A nanobody against a DUF2949 domain-containing protein

The target is a DUF2949 domain-containing protein from the cyanobacterial family Scytonemataceae. Its sequence, which may be one domain of the protein, is: MNSYSNTQFINFLQKELFLTVGDIAIALRKHQLNNEPLAMLLWQYGLVDIEQLERILDWLETNQ

The binder is a nanobody with this starting sequence: ELQLVESGGGLVQAGGSLTVSCAASGFTYDTLIEGWSRQAPGKERELVAGILRRGRTFYADTVKGRFTISRDNAKNTLYLQMNSLKPEDTAMYYCARQVAVGPNGRPRYTYWGQGTQVTVSG

A model of the two together, with the target as the first chain:
Amino acid sequence: MNSYSNTQFINFLQKELFLTVGDIAIALRKHQLNNEPLAMLLWQYGLVDIEQLERILDWLETNQ
Amino acid sequence: ELQLVESGGGLVQAGGSLTVSCAASGFTYDTLIEGWSRQAPGKERELVAGILRRGRTFYADTVKGRFTISRDNAKNTLYLQMNSLKPEDTAMYYCARQVAVGPNGRPRYTYWGQGTQVTVSG
Repeated sequence: MNSYSNTQFINFLQKELFLTVGDIAIALRKHQLNNEPLAMLLWQYGLVDIEQLERILDWLETNQ
Repeated sequence: ELQLVESGGGLVQAGGSLTVSCAASGFTYDTLIEGWSRQAPGKERELVAGILRRGRTFYADTVKGRFTISRDNAKNTLYLQMNSLKPEDTAMYYCARQVAVGPNGRPRYTYWGQGTQVTVSG
């Protein structure tokens, strides 16, 4: 389950969802501090909309 | 104001099953996500399961295959069915509802219930 810092996941966020390096870094920093799932941090910080959150959850289920 | 009230917690033996419920009442904004989190003594609250407004569900790895989230819109009630319970599942279980405030879907707020205790012995 600890693949959130996986290069493939980060690449997905950038290329498919068009998140910036800065956006991802903000969520990653908080994830490392409190272990909250990265997908939910992206959602809570308003960096993804609900359709994008669904795509993230689908990606994680497929590429565990 | 939206109120969330959990119920159905209790003592259950390891390997057993339990369903917890979350009844919602009162005024609220557009709901985006409903879910369950849990907190054991001395630990941080952790996300357990959620359901997005379009029905997509998600689960923490520690409960996948054992827990099922569902929603009854007629009763405005969220459920968490917990099967194959383990002592590690012992925690206070909280329901939450994340809503969009305002006409453009932002900002977002989270309402929390008071929690219901689930204790798994054995």

Residues are numbered sequentially along each chain, without an antibody scheme. The site on the target is mostly helical. It includes the nonpolar Pro37, Met40, Trp43, Ile50, Leu53 and Leu57, a loop from Gly46 to Asp49, and the acidic Glu51, Glu54, Asp58 and Glu61.

Each variant makes one substitution in the parent, the best binder so far, and is compared with it. The structures and the changes in binding alike are computer predictions, not measurements.

Changing glycine 105 to serine in CDR3 is expected to make little difference, and the parent stays. Neither residue keeps a steady contact with the target, so the added hydroxyl appears to have no partner.

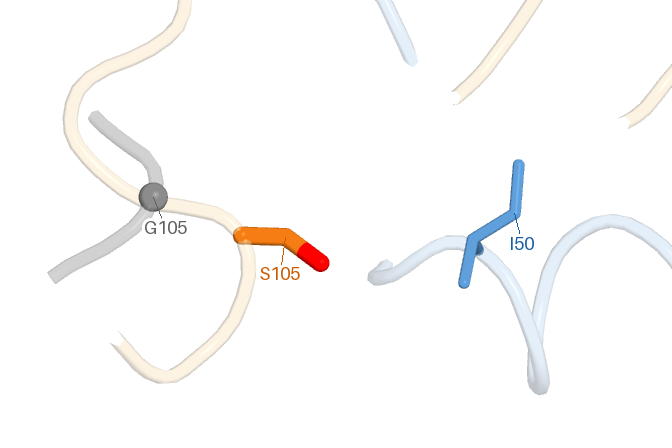
Glycine 105 to serine near target Ile50, with the old side chain in gray, the new one in orange and target residues in blue. Dashes in these pictures mark polar contacts in a single prediction; the text follows the consensus of the predictions, so the two can differ.

Leucine 32 to tryptophan, in CDR1, is expected neither to help nor to hurt. Leucine rests against target Trp43, and the larger indole reaches Ile50 as well. Binder Ile33 and Leu47 also pick up target Met40 and Pro37, respectively. The extra contacts bring no clear predicted benefit, and leucine stays.

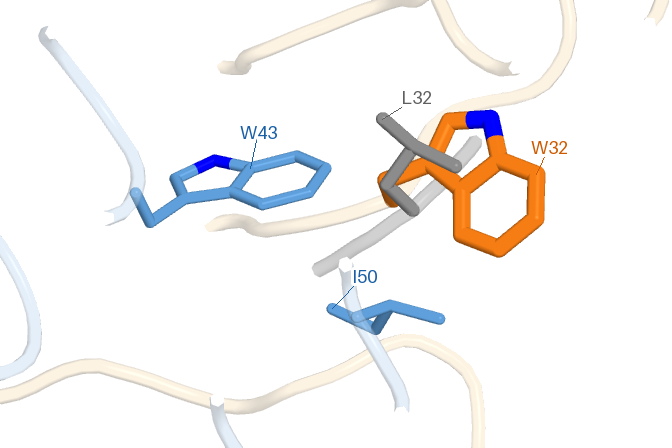
Leucine 32 to tryptophan, with target Trp43 and Ile50.

In CDR3, glutamine 98 to tyrosine is expected to help, and this variant becomes the parent. Glutamine lies against target Trp43 and hydrogen-bonds to it. Tyrosine gives up the bond but covers both Trp43 and Met40, while binder Ile33 gains target Met40 and binder Leu47 gains target Pro37. Those two gains also came with tryptophan 32, so the likelier source of the benefit is the aromatic ring itself, a good match for sulfur and indole surfaces.

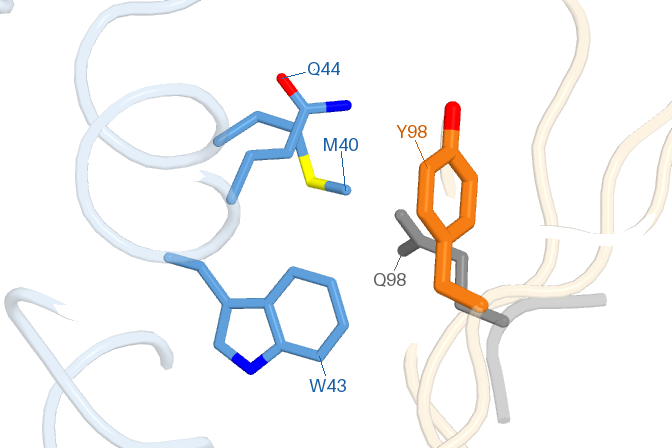
Glutamine 98 to tyrosine, with target Met40, Trp43 and Gln44.

Arginine 106 to lysine, also in CDR3, leaves predicted binding about the same and is not kept. Both residues hydrogen-bond to the backbone of target Gly46, suggesting that either long, basic donor serves. Lysine adds packing against that glycine, and binder Glu44 meets target Asn34, to no evident advantage.

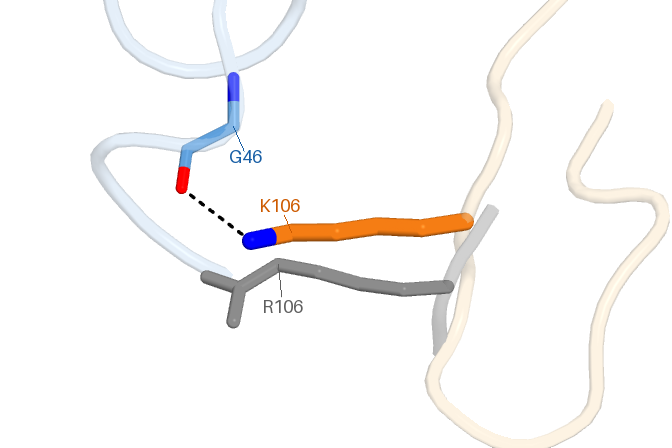
Arginine 106 to lysine, with target Gly46.

Further along CDR3, arginine 108 to phenylalanine is expected to hurt. Arginine leans on target Trp43 and donates hydrogen bonds to the backbone of Trp43 and Val48, which a phenyl ring cannot do. That loss is a plausible cause, although the variant cannot be placed reliably on the target. Arginine is retained.

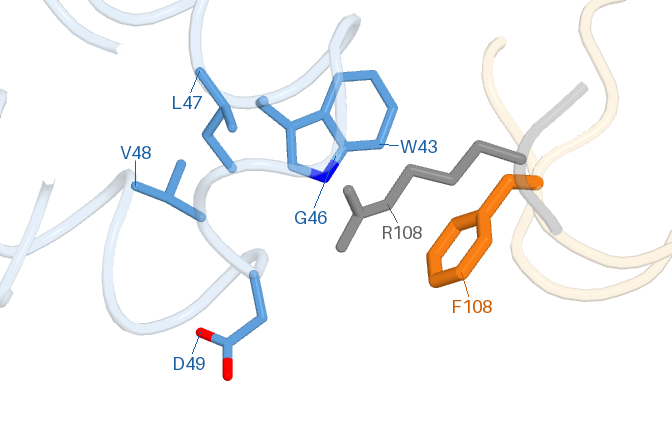
Arginine 108 to phenylalanine, with target Trp43 and the loop from Gly46 to Asp49.

The CDR2 substitution of phenylalanine 58 to leucine is expected to help and is carried forward. In the parent, phenylalanine touches only target Leu57, whereas leucine meets Pro37, Met40 and Leu57. The framework also engages: binder Glu44 forms a salt bridge with target Lys30, and target Glu36 gains packing from binder Glu46 and a hydrogen bond from the backbone of binder Leu47. The smaller, branched side chain may let this face settle closer.

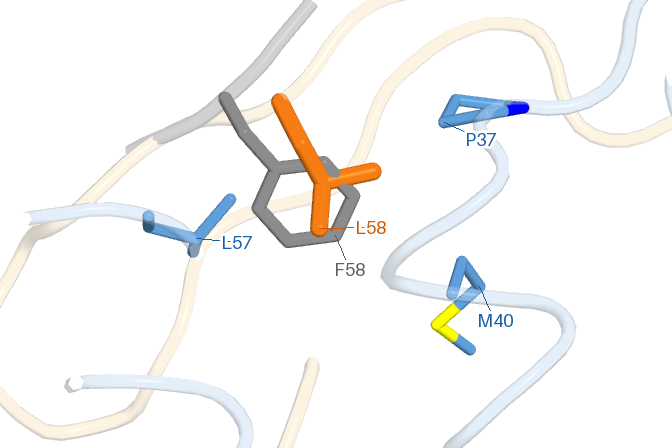
Phenylalanine 58 to leucine, with target Pro37, Met40 and Leu57.

Changing tyrosine 98 to glycine is expected to hurt badly, so tyrosine stays. The side chain covering target Met40 and Trp43 disappears, and no dependable binding arrangement emerges. A gap over these nonpolar residues, perhaps with a more flexible CDR3, would account for the result.

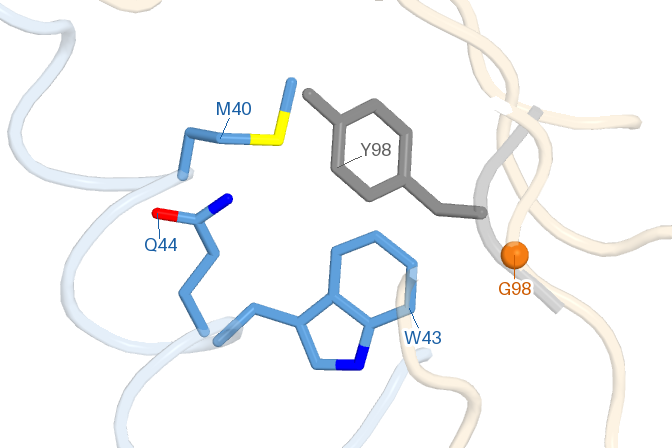
Tyrosine 98 to glycine, with target Met40, Trp43 and Gln44.

Glycine 105 to serine, made in the current parent, again has no appreciable expected effect and is set aside. Neither residue holds a lasting target contact. Binder Arg108 loses its hydrogen bond to the backbone of target Trp43, which suggests that this particular bond can be spared.

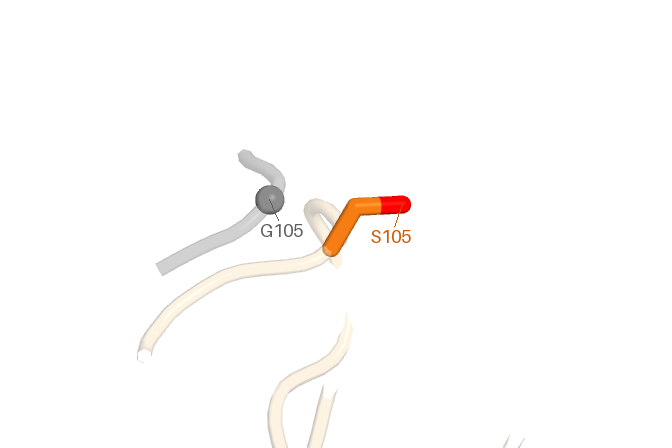
Glycine 105 to serine, with no target residue close enough to draw.

With tyrosine 59 to tryptophan in CDR2, binding is expected to hold level, and the parent is unchanged. Either ring only grazes target Pro37. Elsewhere, binder Arg54 gains contact with target Glu54, while binder Arg56 loses its hydrogen bond to the backbone of target Leu57.

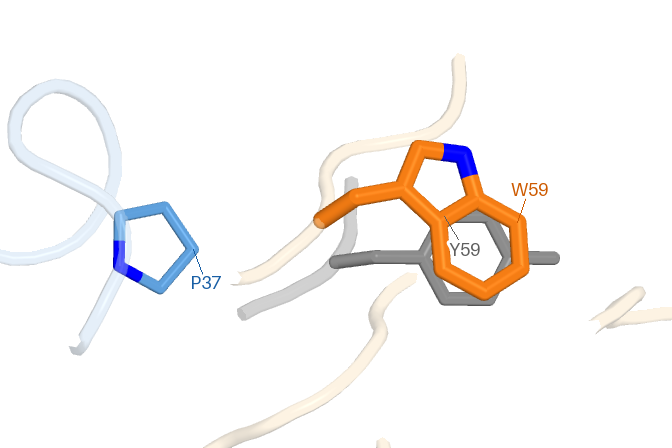
Tyrosine 59 to tryptophan, with target Pro37.

In CDR1, isoleucine 33 to serine is expected to hurt greatly and is dropped. Isoleucine nestles among target Met40, Trp43 and Ile50. Serine is probably too small and polar to fill that hydrophobic space, though the variant's placement is too uncertain to show what happens instead.

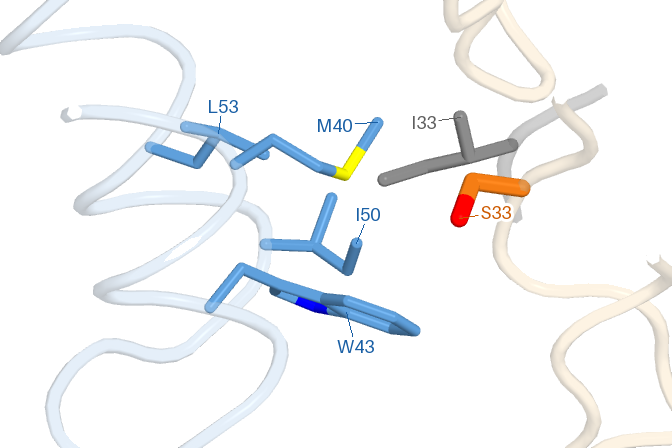
Isoleucine 33 to serine, with target Met40, Trp43, Ile50 and Leu53.

Tyrosine 98 to leucine is expected to hurt severely, and the parent stands. There is no trustworthy arrangement to compare with tyrosine's hold on target Met40 and Trp43. Since leucine is nonpolar, hydrophobicity alone seems insufficient here, and the ring's reach or flat face may matter.

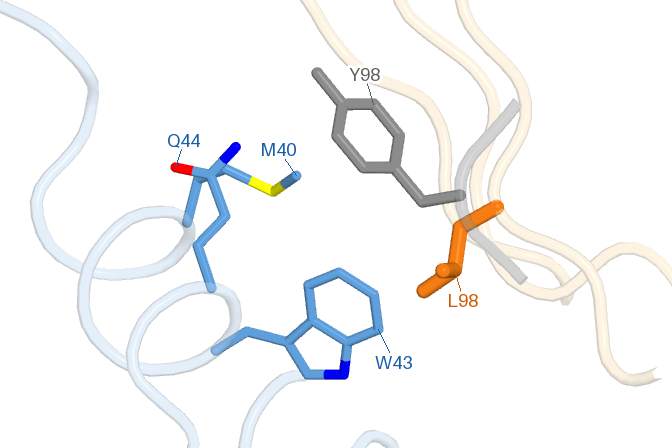
Tyrosine 98 to leucine, with the variant overlaid on the parent's pose beside target Met40, Trp43 and Gln44.

Arginine 108 to phenylalanine, now alongside leucine 58, is again expected to hurt and is not adopted. The ring merely brushes target Trp43, and arginine's hydrogen bonds to the target backbone at Trp43 and Val48 are gone. Binder Arg56 and Arg106 also lose their bonds to the backbone of target Leu57 and Gly46, respectively. The exposed backbone near position 108 appears to suit a donor better than a nonpolar ring.

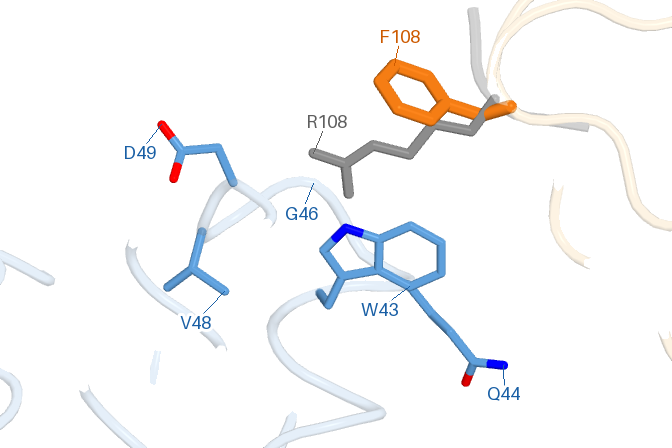
Arginine 108 to phenylalanine, with target Trp43, Gln44, Gly46, Val48 and Asp49.

For tyrosine 59 to glutamate, the expected effect is negligible, and tyrosine remains. Glutamate likewise makes only glancing contact with target Pro37. Tolerance of both a bulky ring and a negative charge fits a position at the rim of the interface.

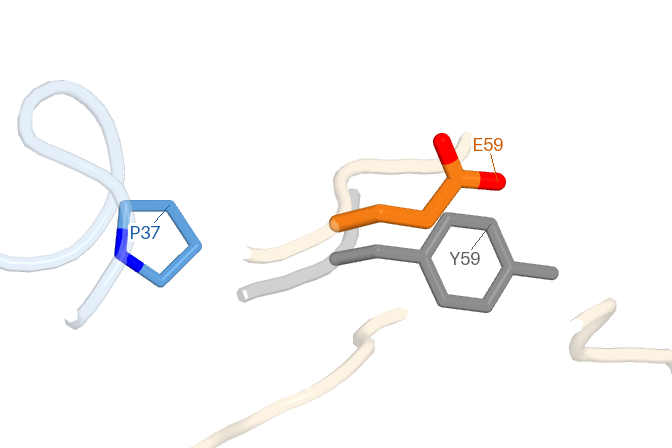
Tyrosine 59 to glutamate, with target Pro37.

Changing leucine 58 to tryptophan is expected to hurt a great deal, so leucine is kept. Tryptophan leaves target Pro37 and Met40, lying against Leu57 and Glu61 and hydrogen-bonding to the Leu57 backbone. The binder shifts: its Ile33 comes off target Met40 and Trp43, and its Glu44 parts from target Lys30. New contacts, including a salt bridge from binder Lys64 to target Glu61, do not compensate. The indole seems too bulky for the original fit.

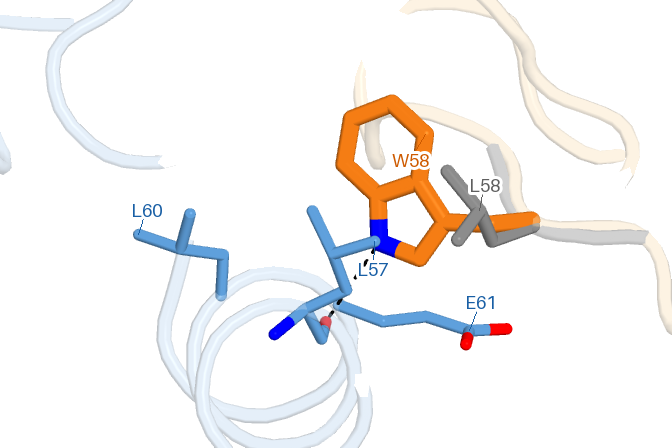
Leucine 58 to tryptophan, with the parent overlaid on the new pose beside target Leu57, Leu60 and Glu61.

Tyrosine 98 to methionine is expected to hurt sharply and is discarded. Methionine still touches target Met40 and Trp43, and the only contact lost is the packing of binder Arg56 against target Asp58. The contacts do not explain so large a drop, though a flexible chain may cover this surface less well than a rigid ring.

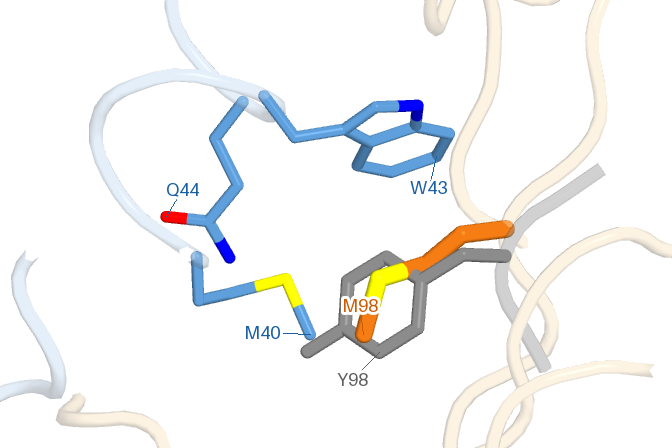
Tyrosine 98 to methionine, with target Met40, Trp43 and Gln44.

The substitution of isoleucine 33 to tyrosine is expected to hurt heavily, leaving the parent in place. Tyrosine keeps target Met40 and Trp43 but loses Ile50, and the binder moves. Its Arg54 and Arg56 find new salt bridges, but its Leu32 leaves target Trp43 and its Leu52 leaves target Leu57. Together with the serine variant, this points to a space suited to a medium-sized nonpolar side chain.

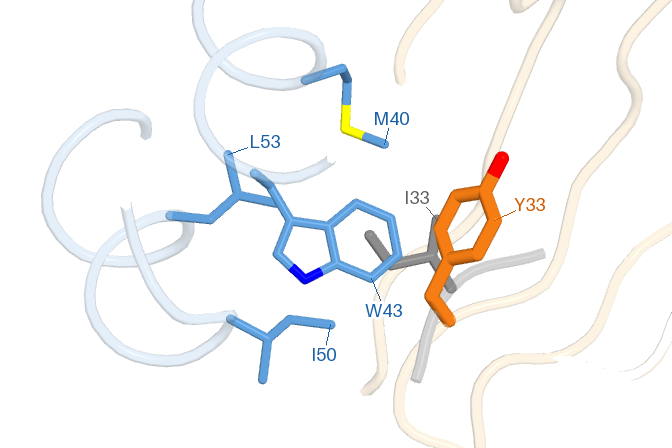
Isoleucine 33 to tyrosine, with target Met40, Trp43, Ile50 and Leu53.

In CDR2, threonine 57 to aspartate is expected to hurt and is not retained. Threonine scarcely reaches target Leu57, and aspartate has no steady contact. The neighboring binder Arg56 loses its hydrogen bond to the target's Leu57 backbone and its packing against target Asp58. The cost may be indirect, with a negative charge unsettling that arginine near an acidic surface.

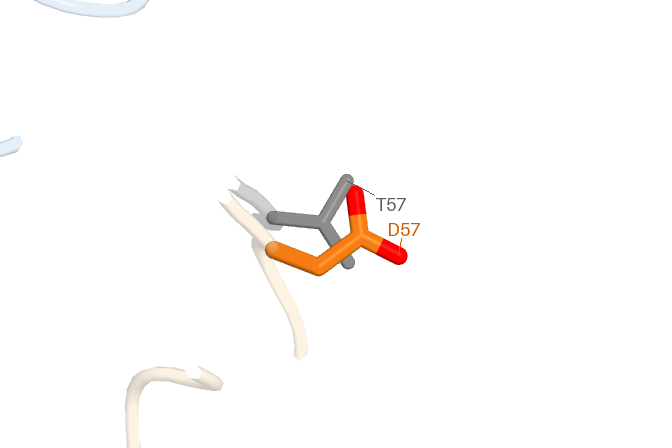
Threonine 57 to aspartate, with no target residue close enough to draw.

Changing arginine 56 to lysine in CDR2 is expected to help, and the variant replaces the parent. Lysine preserves the salt bridges to target Asp58 and Glu61 and still rests on Leu57. It gives up the bond to the Leu57 backbone and the packing against Asp58, while binder Arg108 loses its bond to the backbone of target Val48. These losses do not explain the gain, although a more compact charged group may sit more easily between the acids.

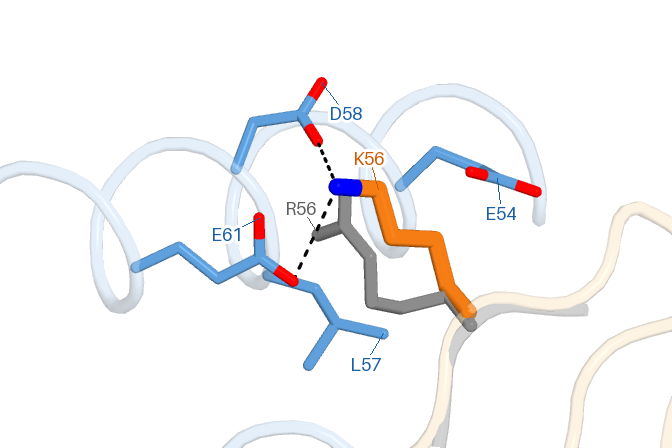
Arginine 56 to lysine, with target Glu54, Leu57, Asp58 and Glu61.

The best design overall combines glutamine 98 to tyrosine, phenylalanine 58 to leucine and arginine 56 to lysine. It is predicted to bind far better than the starting nanobody, with moderate confidence in the modelled interface. Its sequence is: ELQLVESGGGLVQAGGSLTVSCAASGFTYDTLIEGWSRQAPGKERELVAGILRRGKTLYADTVKGRFTISRDNAKNTLYLQMNSLKPEDTAMYYCARYVAVGPNGRPRYTYWGQGTQVTVSG

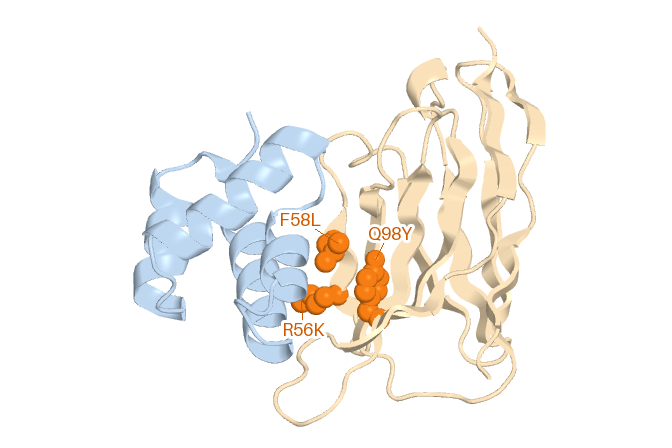
The whole final complex, with the target in pale blue, the binder in pale orange and the side chains that differ from the start as orange spheres.

For this target, the predictions favor a closely fitted nonpolar center around its Met40 and Trp43. On the binder, that means an aromatic tyrosine at 98, a medium-sized isoleucine at 33, and a leucine at 58 spanning target Pro37, Met40 and Leu57. Around the center, they favor lysine at 56 facing target Asp58 and Glu61. They also prefer arginine to phenylalanine at 108, though that residue is not among the final design's contacts. Binder positions 32, 59, 105 and 106 tolerate the substitutions tried without gain. The predictions argue against glycine or an aliphatic chain at 98, a small polar or bulky aromatic residue at 33, a large ring at 58, and an acidic residue at 57.